# Reshaping a minibinder against 1,4-dihydroxy-6-naphthoate synthase

The target was 1,4-dihydroxy-6-naphthoate synthase from Paenibacillus, possibly a single domain of it: MLLDEIDLFCKMFIDTDAGYEEVAQYVSESIDGKRGRWVISSPCCAIYLRGNDEFDESKRLEHPCGFLFSRYYLDIEPNEGIDSYFYIACISKLLVDLRDSGCRAVAACDFEQMLT

The starting design was a helical minibinder of 73 residues: DLEWLEEIFQNFLTDLAKAESIEEGINIADSVIEELKELAEIYPEHYRPIMVKIYIIRAILRFFIEEKEAQEQ

Structure prediction before any mutation:
Amino acid sequence: MLLDEIDLFCKMFIDTDAGYEEVAQYVSESIDGKRGRWVISSPCCAIYLRGNDEFDESKRLEHPCGFLFSRYYLDIEPNEGIDSYFYIACISKLLVDLRDSGCRAVAACDFEQMLT
Amino acid sequence: DLEWLEEIFQNFLTDLAKAESIEEGINIADSVIEELKELAEIYPEHYRPIMVKIYIIRAILRFFIEEKEAQEQ
């Protein structure tokens, strides 16, 4: 059954010892994004990279909830009119690219089972 | 309207606590997500935070299933 209503919003937790600028670079390279002051914009989406106020050095590696204590997270919004499957493929690539860069990454979103 | 949204989330947590399995808990989360999607299209600022909380809880439940299956080997 084709999905009539996928919520394309995605929150992606990113845990790494890398700094904010380094993570922003990883993200922008993955999605072919253009960095603004507050947002990374690409043909498929807008991404807001944020420091996680809930960051906890002692908990971030715990399972299964440690990802909630990651150093950063992304709030990801689809561009208007984007094809849902194209957008989801972009998010999948981003997840893989972040993991290949050495980050621990977990997506919390409607379509999480379509990732990886 | 904020109290109504909190009531929806509390009802979800109550239903989750009554679930007899992790799989039932995921089904409950899926059902609530589908109900909220219609309202989120109309009032996205109000419903997005609750949706995200439910997405997070569902992800945790799926990690528990993966852990349980690994231990059964």
């Amino acid at each position: 059954m084709l999905l009539d209503e996928i919520d394309l919003f995605c929150k992606m937790f990113i845990d790494t010892d890398a700094g904010y600028e380094e993570v922003a670079q990883y993200v922008s390279e993955s999605i072919d994004g253009k960095r603004g002051r507050w947002v990374i914009s690409s043909p498929c989406c807008a991404i807001y990279l944020r420091g996680n106020d809930e960051f906890d050095e002692s908990k971030r590696l715990e399972h299964p909830c440690g990802f909630l204590f990651s150093r950063y997270y992304l709030d990801i919004e689809p561009n208007e009119g984007i094809d849902s499957y194209f957008y989801i493929a972009c998010i999948s690539k981003l997840l893989v690219d972040l993991r290949d860069s050495g980050c621990r990454a977990v997506a919390a979103c409607d379509f999480e089972q379509m990732l990886t | 309207d904020l109290e109504w949204l909190e009531e929806i989330f509390q009802n979800f947590l109550t239903d989750l606590a009554k679930a007899e399995s992790i799989e039932e808990g995921i089904n409950i989360a899926d059902s609530v997500i589908e109900e909220l999607k219609e309202l989120a299209e109309i009032y996205p600022e109000h419903y997005r935070p609750i949706m995200v909380k439910i997405y997070i809880i569902r992800a945790i439940l799926r990690f528990f299933i993966e852990e349980k299956e690994a231990q059964e080997q």

The site on the target combined a largely hydrophobic patch (Phe9, Phe13, Pro64, Phe67, Leu68, Val106 and Ala108) with acidic residues such as Glu5, Asp7, Asp110 and Glu112, and the basic Lys11. The binder laid its third helix across this surface, while its second helix approached the acidic loops.

Every structure and binding change described here was computed by a model, and none was measured. Each round made one substitution in the baseline, meaning the best design up to that point.

## Helix 3 along the site

Round 1 made Arg62Phe, and this variant was predicted to bind more tightly than the starting design. The binder's Arg62 had rested against the target's Glu112 and Gln113, forming a salt bridge with the first and a hydrogen bond with the second. Phenylalanine stayed against both but could form neither bond, and the binder's Arg58 also lost its salt bridge to Glu112.

Exposed salt bridges compete with water and often contribute little, so a flat ring covering these side chains may have been worth more. Arg62Phe entered the baseline.

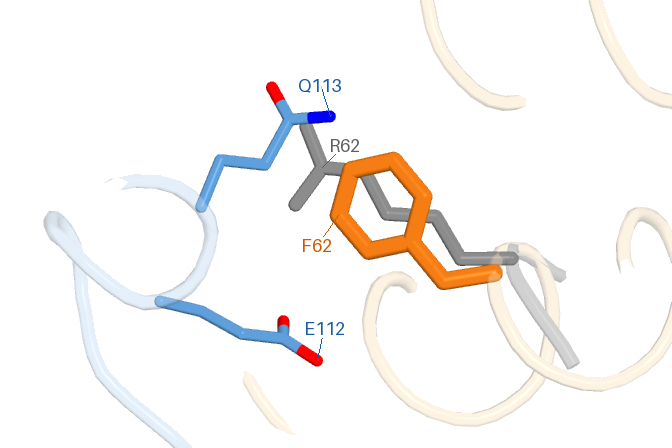
Arg62Phe beside the target's Glu112 and Gln113, with the old side chain in gray, the new one in orange and target residues in blue. Dashes in these pictures mark polar contacts in a single prediction; only those that persist from model to model count as bonds in the text.

Were the binder to take on Met51Leu, the model indicated in round 2, binding would improve. Methionine and leucine alike only grazed the target's Asp7, so direct contact did not explain the gain. Elsewhere, the binder's Lys37 settled against Asp7, and its Arg48 switched salt bridges from the target's Glu77 to Asp7. A less flexible side chain may have steadied this part of the binder. Met51Leu was carried forward.

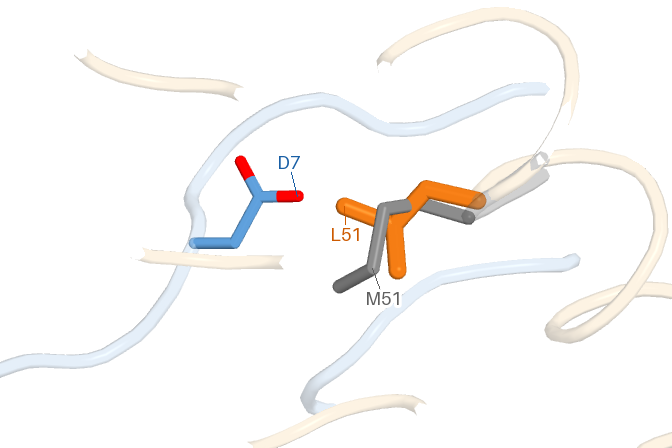
Met51Leu near the target's Asp7.

Round 3 compared Phe63Arg with the baseline, and the computed outcome was strongly negative for binding. The binder's Phe63 had nestled among the target's His63, Pro64, Phe67 and Val106. With arginine there, the model could not place the binder reliably. A charged group is costly to bury in such nonpolar surroundings, which was a plausible cause. The baseline kept phenylalanine.

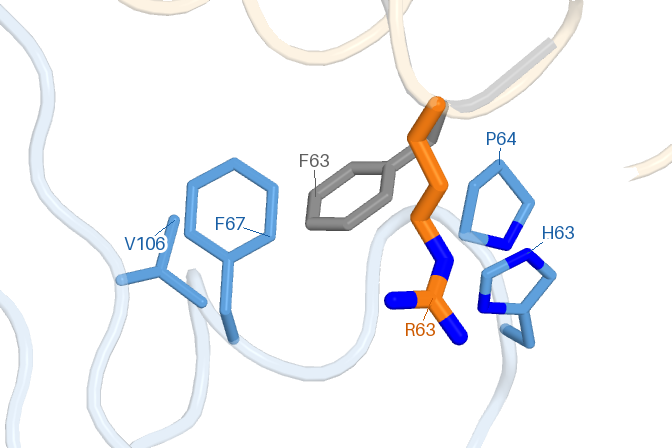
Phe63Arg, laid onto the earlier design's pose, with the target's His63, Pro64, Phe67 and Val106.

Against the baseline, Phe63Thr in round 4 was predicted to lose heavily on binding, and it too yielded no dependable arrangement of the complex. Threonine is uncharged, so charge could not be the whole problem at this position. Its short, partly polar side chain probably left empty the space that the ring had filled against the target's Pro64, Phe67 and Val106. It was discarded.

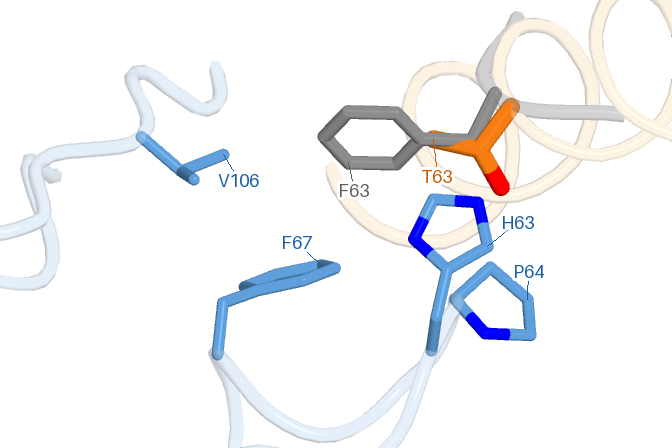
Phe63Thr, laid onto the earlier design's pose, with the target's His63, Pro64, Phe67 and Val106.

## Facing the acidic loops

Should Tyr55Phe be made, according to the prediction in round 5, recognition of the target would deteriorate. Both rings lay against the target's Asp7, Ala108, Cys109 and Asp110, but only tyrosine could donate a hydrogen bond to Asp7. Because the substitution removed just the hydroxyl and preserved the other contacts, that bond was the likely source of the difference. Tyr55 stayed.

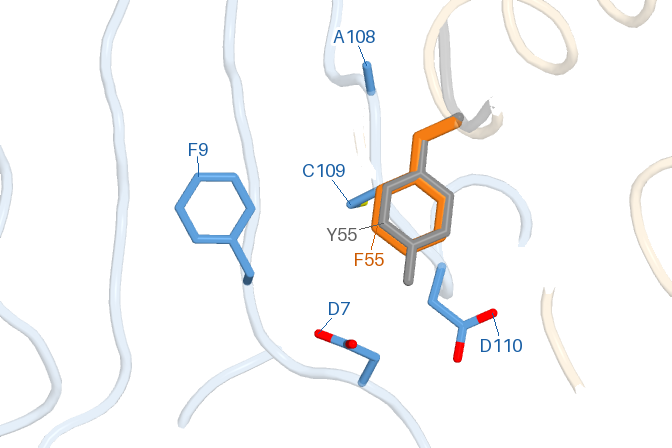
Tyr55Phe among the target's Asp7, Phe9, Ala108, Cys109 and Asp110.

Taken alone, the Leu51Val variant of round 6 was expected to bind about as tightly as the baseline. Valine, like leucine, merely brushed the target's Asp7. The binder's Arg48 returned from Asp7 to Glu77, its Arg58 lost a salt bridge to Asp110, and its Glu67 eased away from the target's His63.

The tie suggested that Arg48's change of partner had not been the reason for the gain in round 2. It was consistent with either branched side chain serving better than flexible methionine. Leu51 was retained.

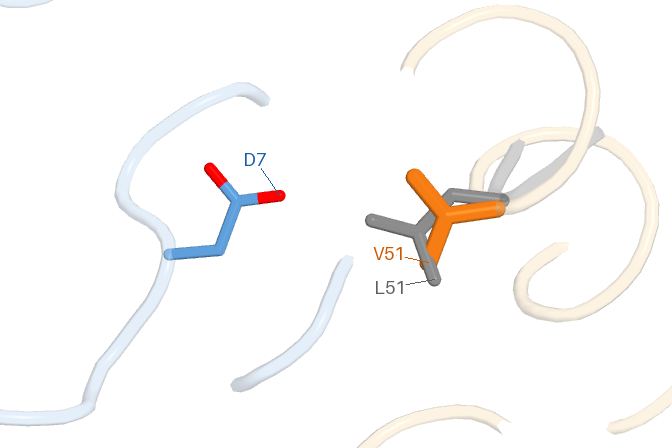
Leu51Val near the target's Asp7.

In round 7, giving the binder Glu34Val produced essentially no change in modelled binding. Glu34, on helix 2, had sat near the target's Asp110, where the two negative charges could repel. Valine removed that pairing but found no lasting contact of its own. Any repulsion was presumably mild, perhaps because water screened it, and the substitution was not adopted.

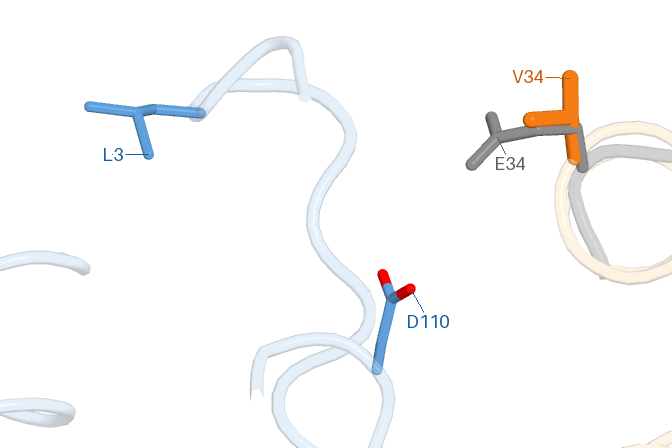
Glu34Val with the target's Leu3 and Asp110.

The computed outcome for Lys37Glu in round 8 was flat for binding. The binder's Lys37 had hydrogen-bonded to the backbone of the target's Glu5, leaned on Asp7 and Asp110, and formed a salt bridge with Asp110. Glutamate kept none of these contacts, as might be expected beside acidic loops.

However, the binder also docked differently. The tie therefore compared two arrangements and was weak evidence that the lysine was dispensable in the original one. Lys37 remained.

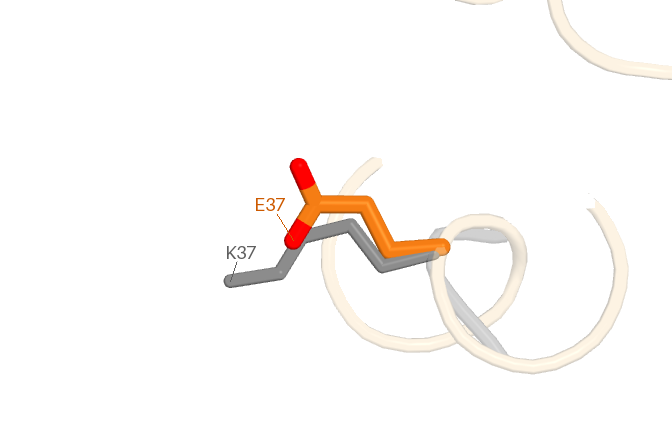
Lys37Glu, with the old binder laid onto the new pose and no target residue close enough to be drawn.

Arg48His, in round 9, was predicted to fall far behind the baseline on binding. Arg48, on helix 3, had formed a salt bridge with the target's Asp7 while lying against Phe9. The histidine variant gave no trustworthy model of the complex.

Histidine is shorter and mostly neutral, so it probably could not both cover Phe9 and reach an acidic partner. Arginine had managed this with either Asp7 or Glu77, and it was kept.

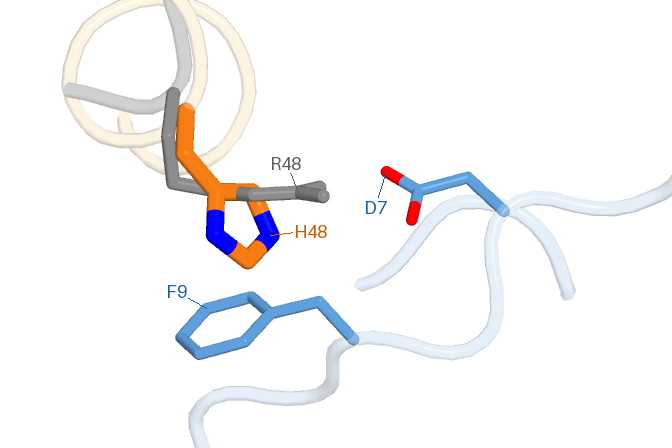
Arg48His, laid onto the earlier design's pose, with the target's Asp7 and Phe9.

## The hydrophobic patch and its surroundings

With Phe62Leu in round 10, modelled recognition of the target deteriorated. Leucine still met the target's Glu112 and Gln113, while contact with the target's Pro64 passed from the binder's Phe63 to its Ile60. Hydrophobicity alone thus seemed insufficient at position 62. A broad ring may have covered this surface better, or held the neighboring residues in a better position. The baseline kept Phe62.

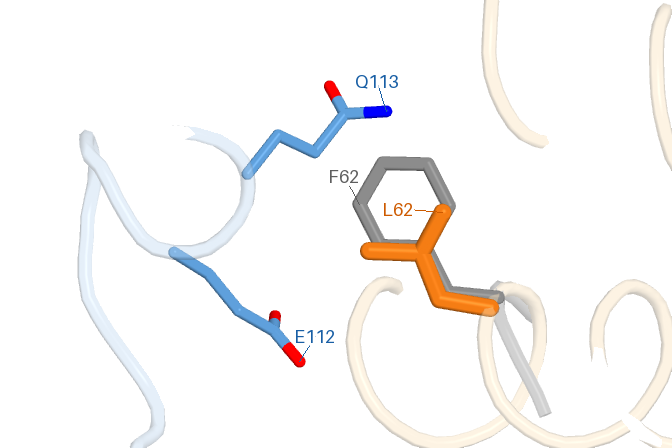
Phe62Leu beside the target's Glu112 and Gln113.

Round 11 introduced Ile56Glu, and the variant was predicted to bind more tightly than the baseline. The binder's Ile56 had touched the target's Phe13 and Phe67. Glutamate kept Phe13, exchanged Phe67 for Leu68, and added a salt bridge to the target's Lys11. The binder's Glu67 also loosened its contact with the target's His63.

A charge beside a hydrophobic patch can work when it has a partner. Here the carbon stem of glutamate apparently preserved some nonpolar contact while its tip reached the lysine. Ile56Glu joined the baseline.

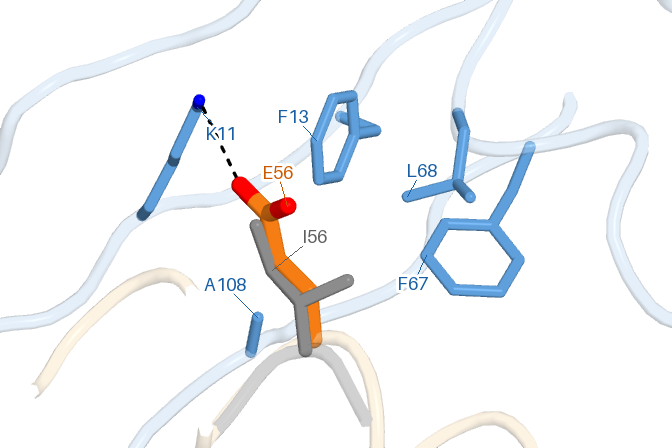
Ile56Glu among the target's Lys11, Phe13, Phe67, Leu68 and Ala108.

Were the binder to carry Asp15Ala, tried in round 12, the expected result would be no real change in binding. Position 15 lay on helix 1, and neither aspartate nor alanine engaged the target consistently. Alanine generally favors helices, but no such benefit showed in the prediction, and Asp15 was left in place.

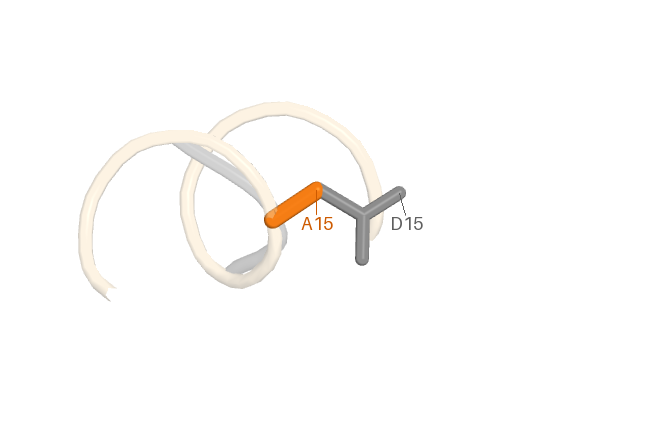
Asp15Ala, with no target residue close enough to be drawn.

Round 13 tried Phe63Arg on the updated baseline, and the computed outcome was a large loss of binding. This time the binder adopted another placement. Arginine had none of the ring's contacts with the target's His63, Pro64, Phe67 and Val106, and ended up near the target's Lys11, another positive charge. The salt bridge gained at position 56 had evidently not made the ring expendable, and Phe63 stayed.

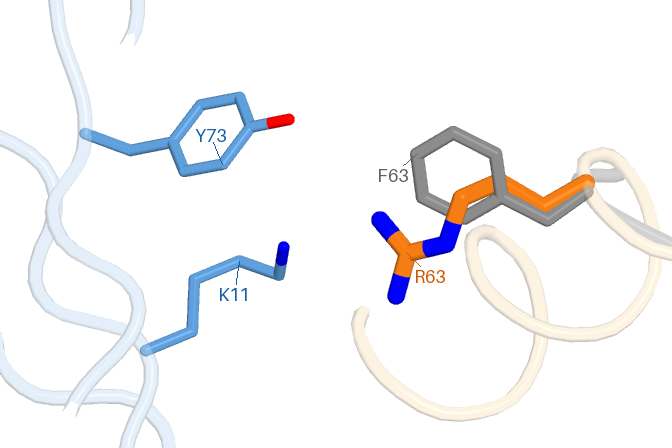
Phe63Arg, with the old binder laid onto the new pose, and the target's Lys11 and Tyr73.

Against the baseline, Ala59Val in round 14 was a predicted win on binding. The binder's Ala59 had only skimmed the target's Phe67, Ala107 and Glu112, whereas valine pressed against Phe67 and Ala108. Its extra methyl groups probably filled a gap over the hydrophobic patch without crowding it. Ala59Val was carried forward.

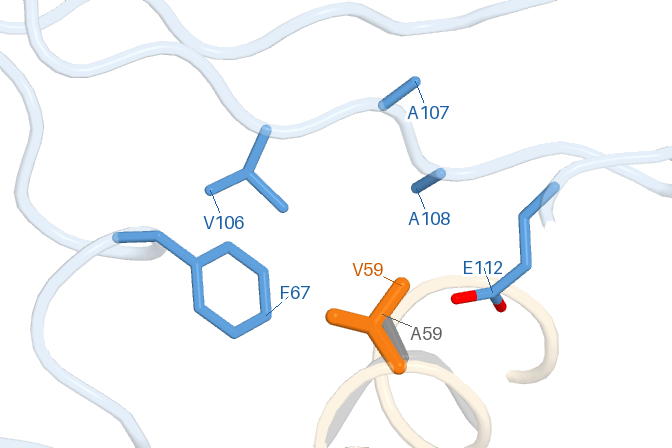
Ala59Val among the target's Phe67, Val106, Ala107, Ala108 and Glu112.

Should Glu67Ala be made, round 15 predicted, recognition of the target would continue much as before. The binder's Glu67 had only a glancing contact with the target's His63, and alanine had no persistent one. The binder's Glu41 also moved away from the similarly charged Glu5 of the target. These peripheral changes seemed to matter little, and Glu67 was kept.

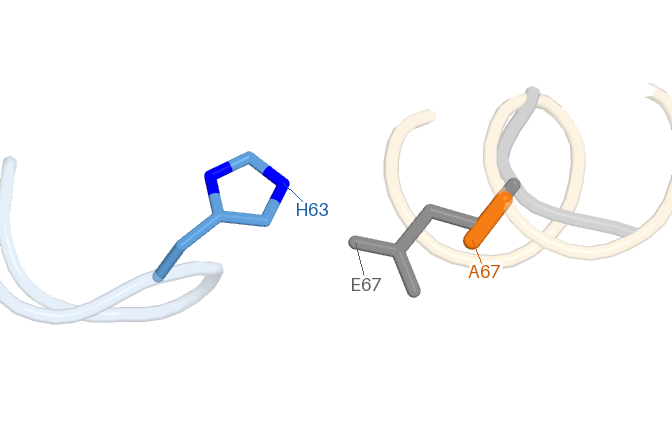
Glu67Ala near the target's His63.

In round 16, the Phe62Tyr variant was expected to bind about as tightly as the baseline. Tyrosine covered the target's Glu112 and Gln113 as phenylalanine had, and its hydroxyl added no hydrogen bond to the target. The binder's Arg48 lost its salt bridge to Asp7 without an evident penalty. Since both aromatic residues did well, the ring appeared to be the useful feature. Phe62 remained.

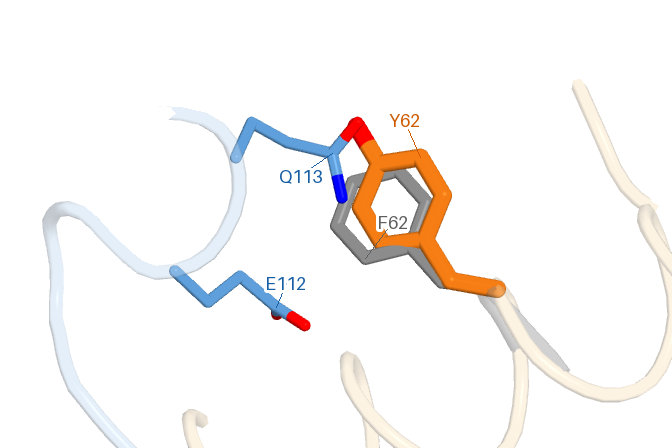
Phe62Tyr beside the target's Glu112 and Gln113.

## What the site wants from a binder

The best design carried Met51Leu/Ile56Glu/Ala59Val/Arg62Phe. It was predicted to bind far better than the starting design, with a confidently modelled interface.

Its sequence was: DLEWLEEIFQNFLTDLAKAESIEEGINIADSVIEELKELAEIYPEHYRPILVKIYEIRVILFFFIEEKEAQEQ

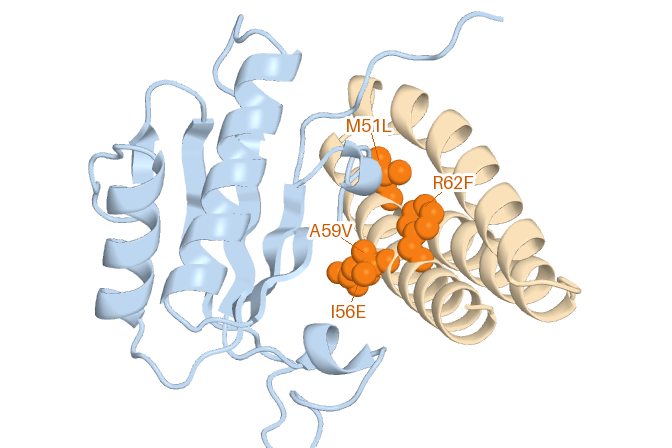
The whole final complex, with the target in pale blue, the binder in pale orange and the side chains that differ from the start as orange spheres.

The predictions favored an interface carried by the binder's third helix. Over the hydrophobic patch, they preferred phenylalanine at position 63 and valine rather than alanine at 59, with the untested Val52, Ile60 and Phe64 supplying further contact. Around the patch, they favored arginine at 48 against the target's Phe9 and a nearby acid, tyrosine at 55 bonding to Asp7, glutamate at 56 pairing with Lys11, and an aromatic ring at 62 over Glu112 and Gln113. Leucine or valine suited position 51, while the substitutions tried at 15, 34 and 67 made little difference.

The predictions argued most strongly against a charged or small polar residue at 63 and against histidine at 48. They also disfavored removing the hydroxyl at 55 or exchanging the ring at 62 for leucine or arginine.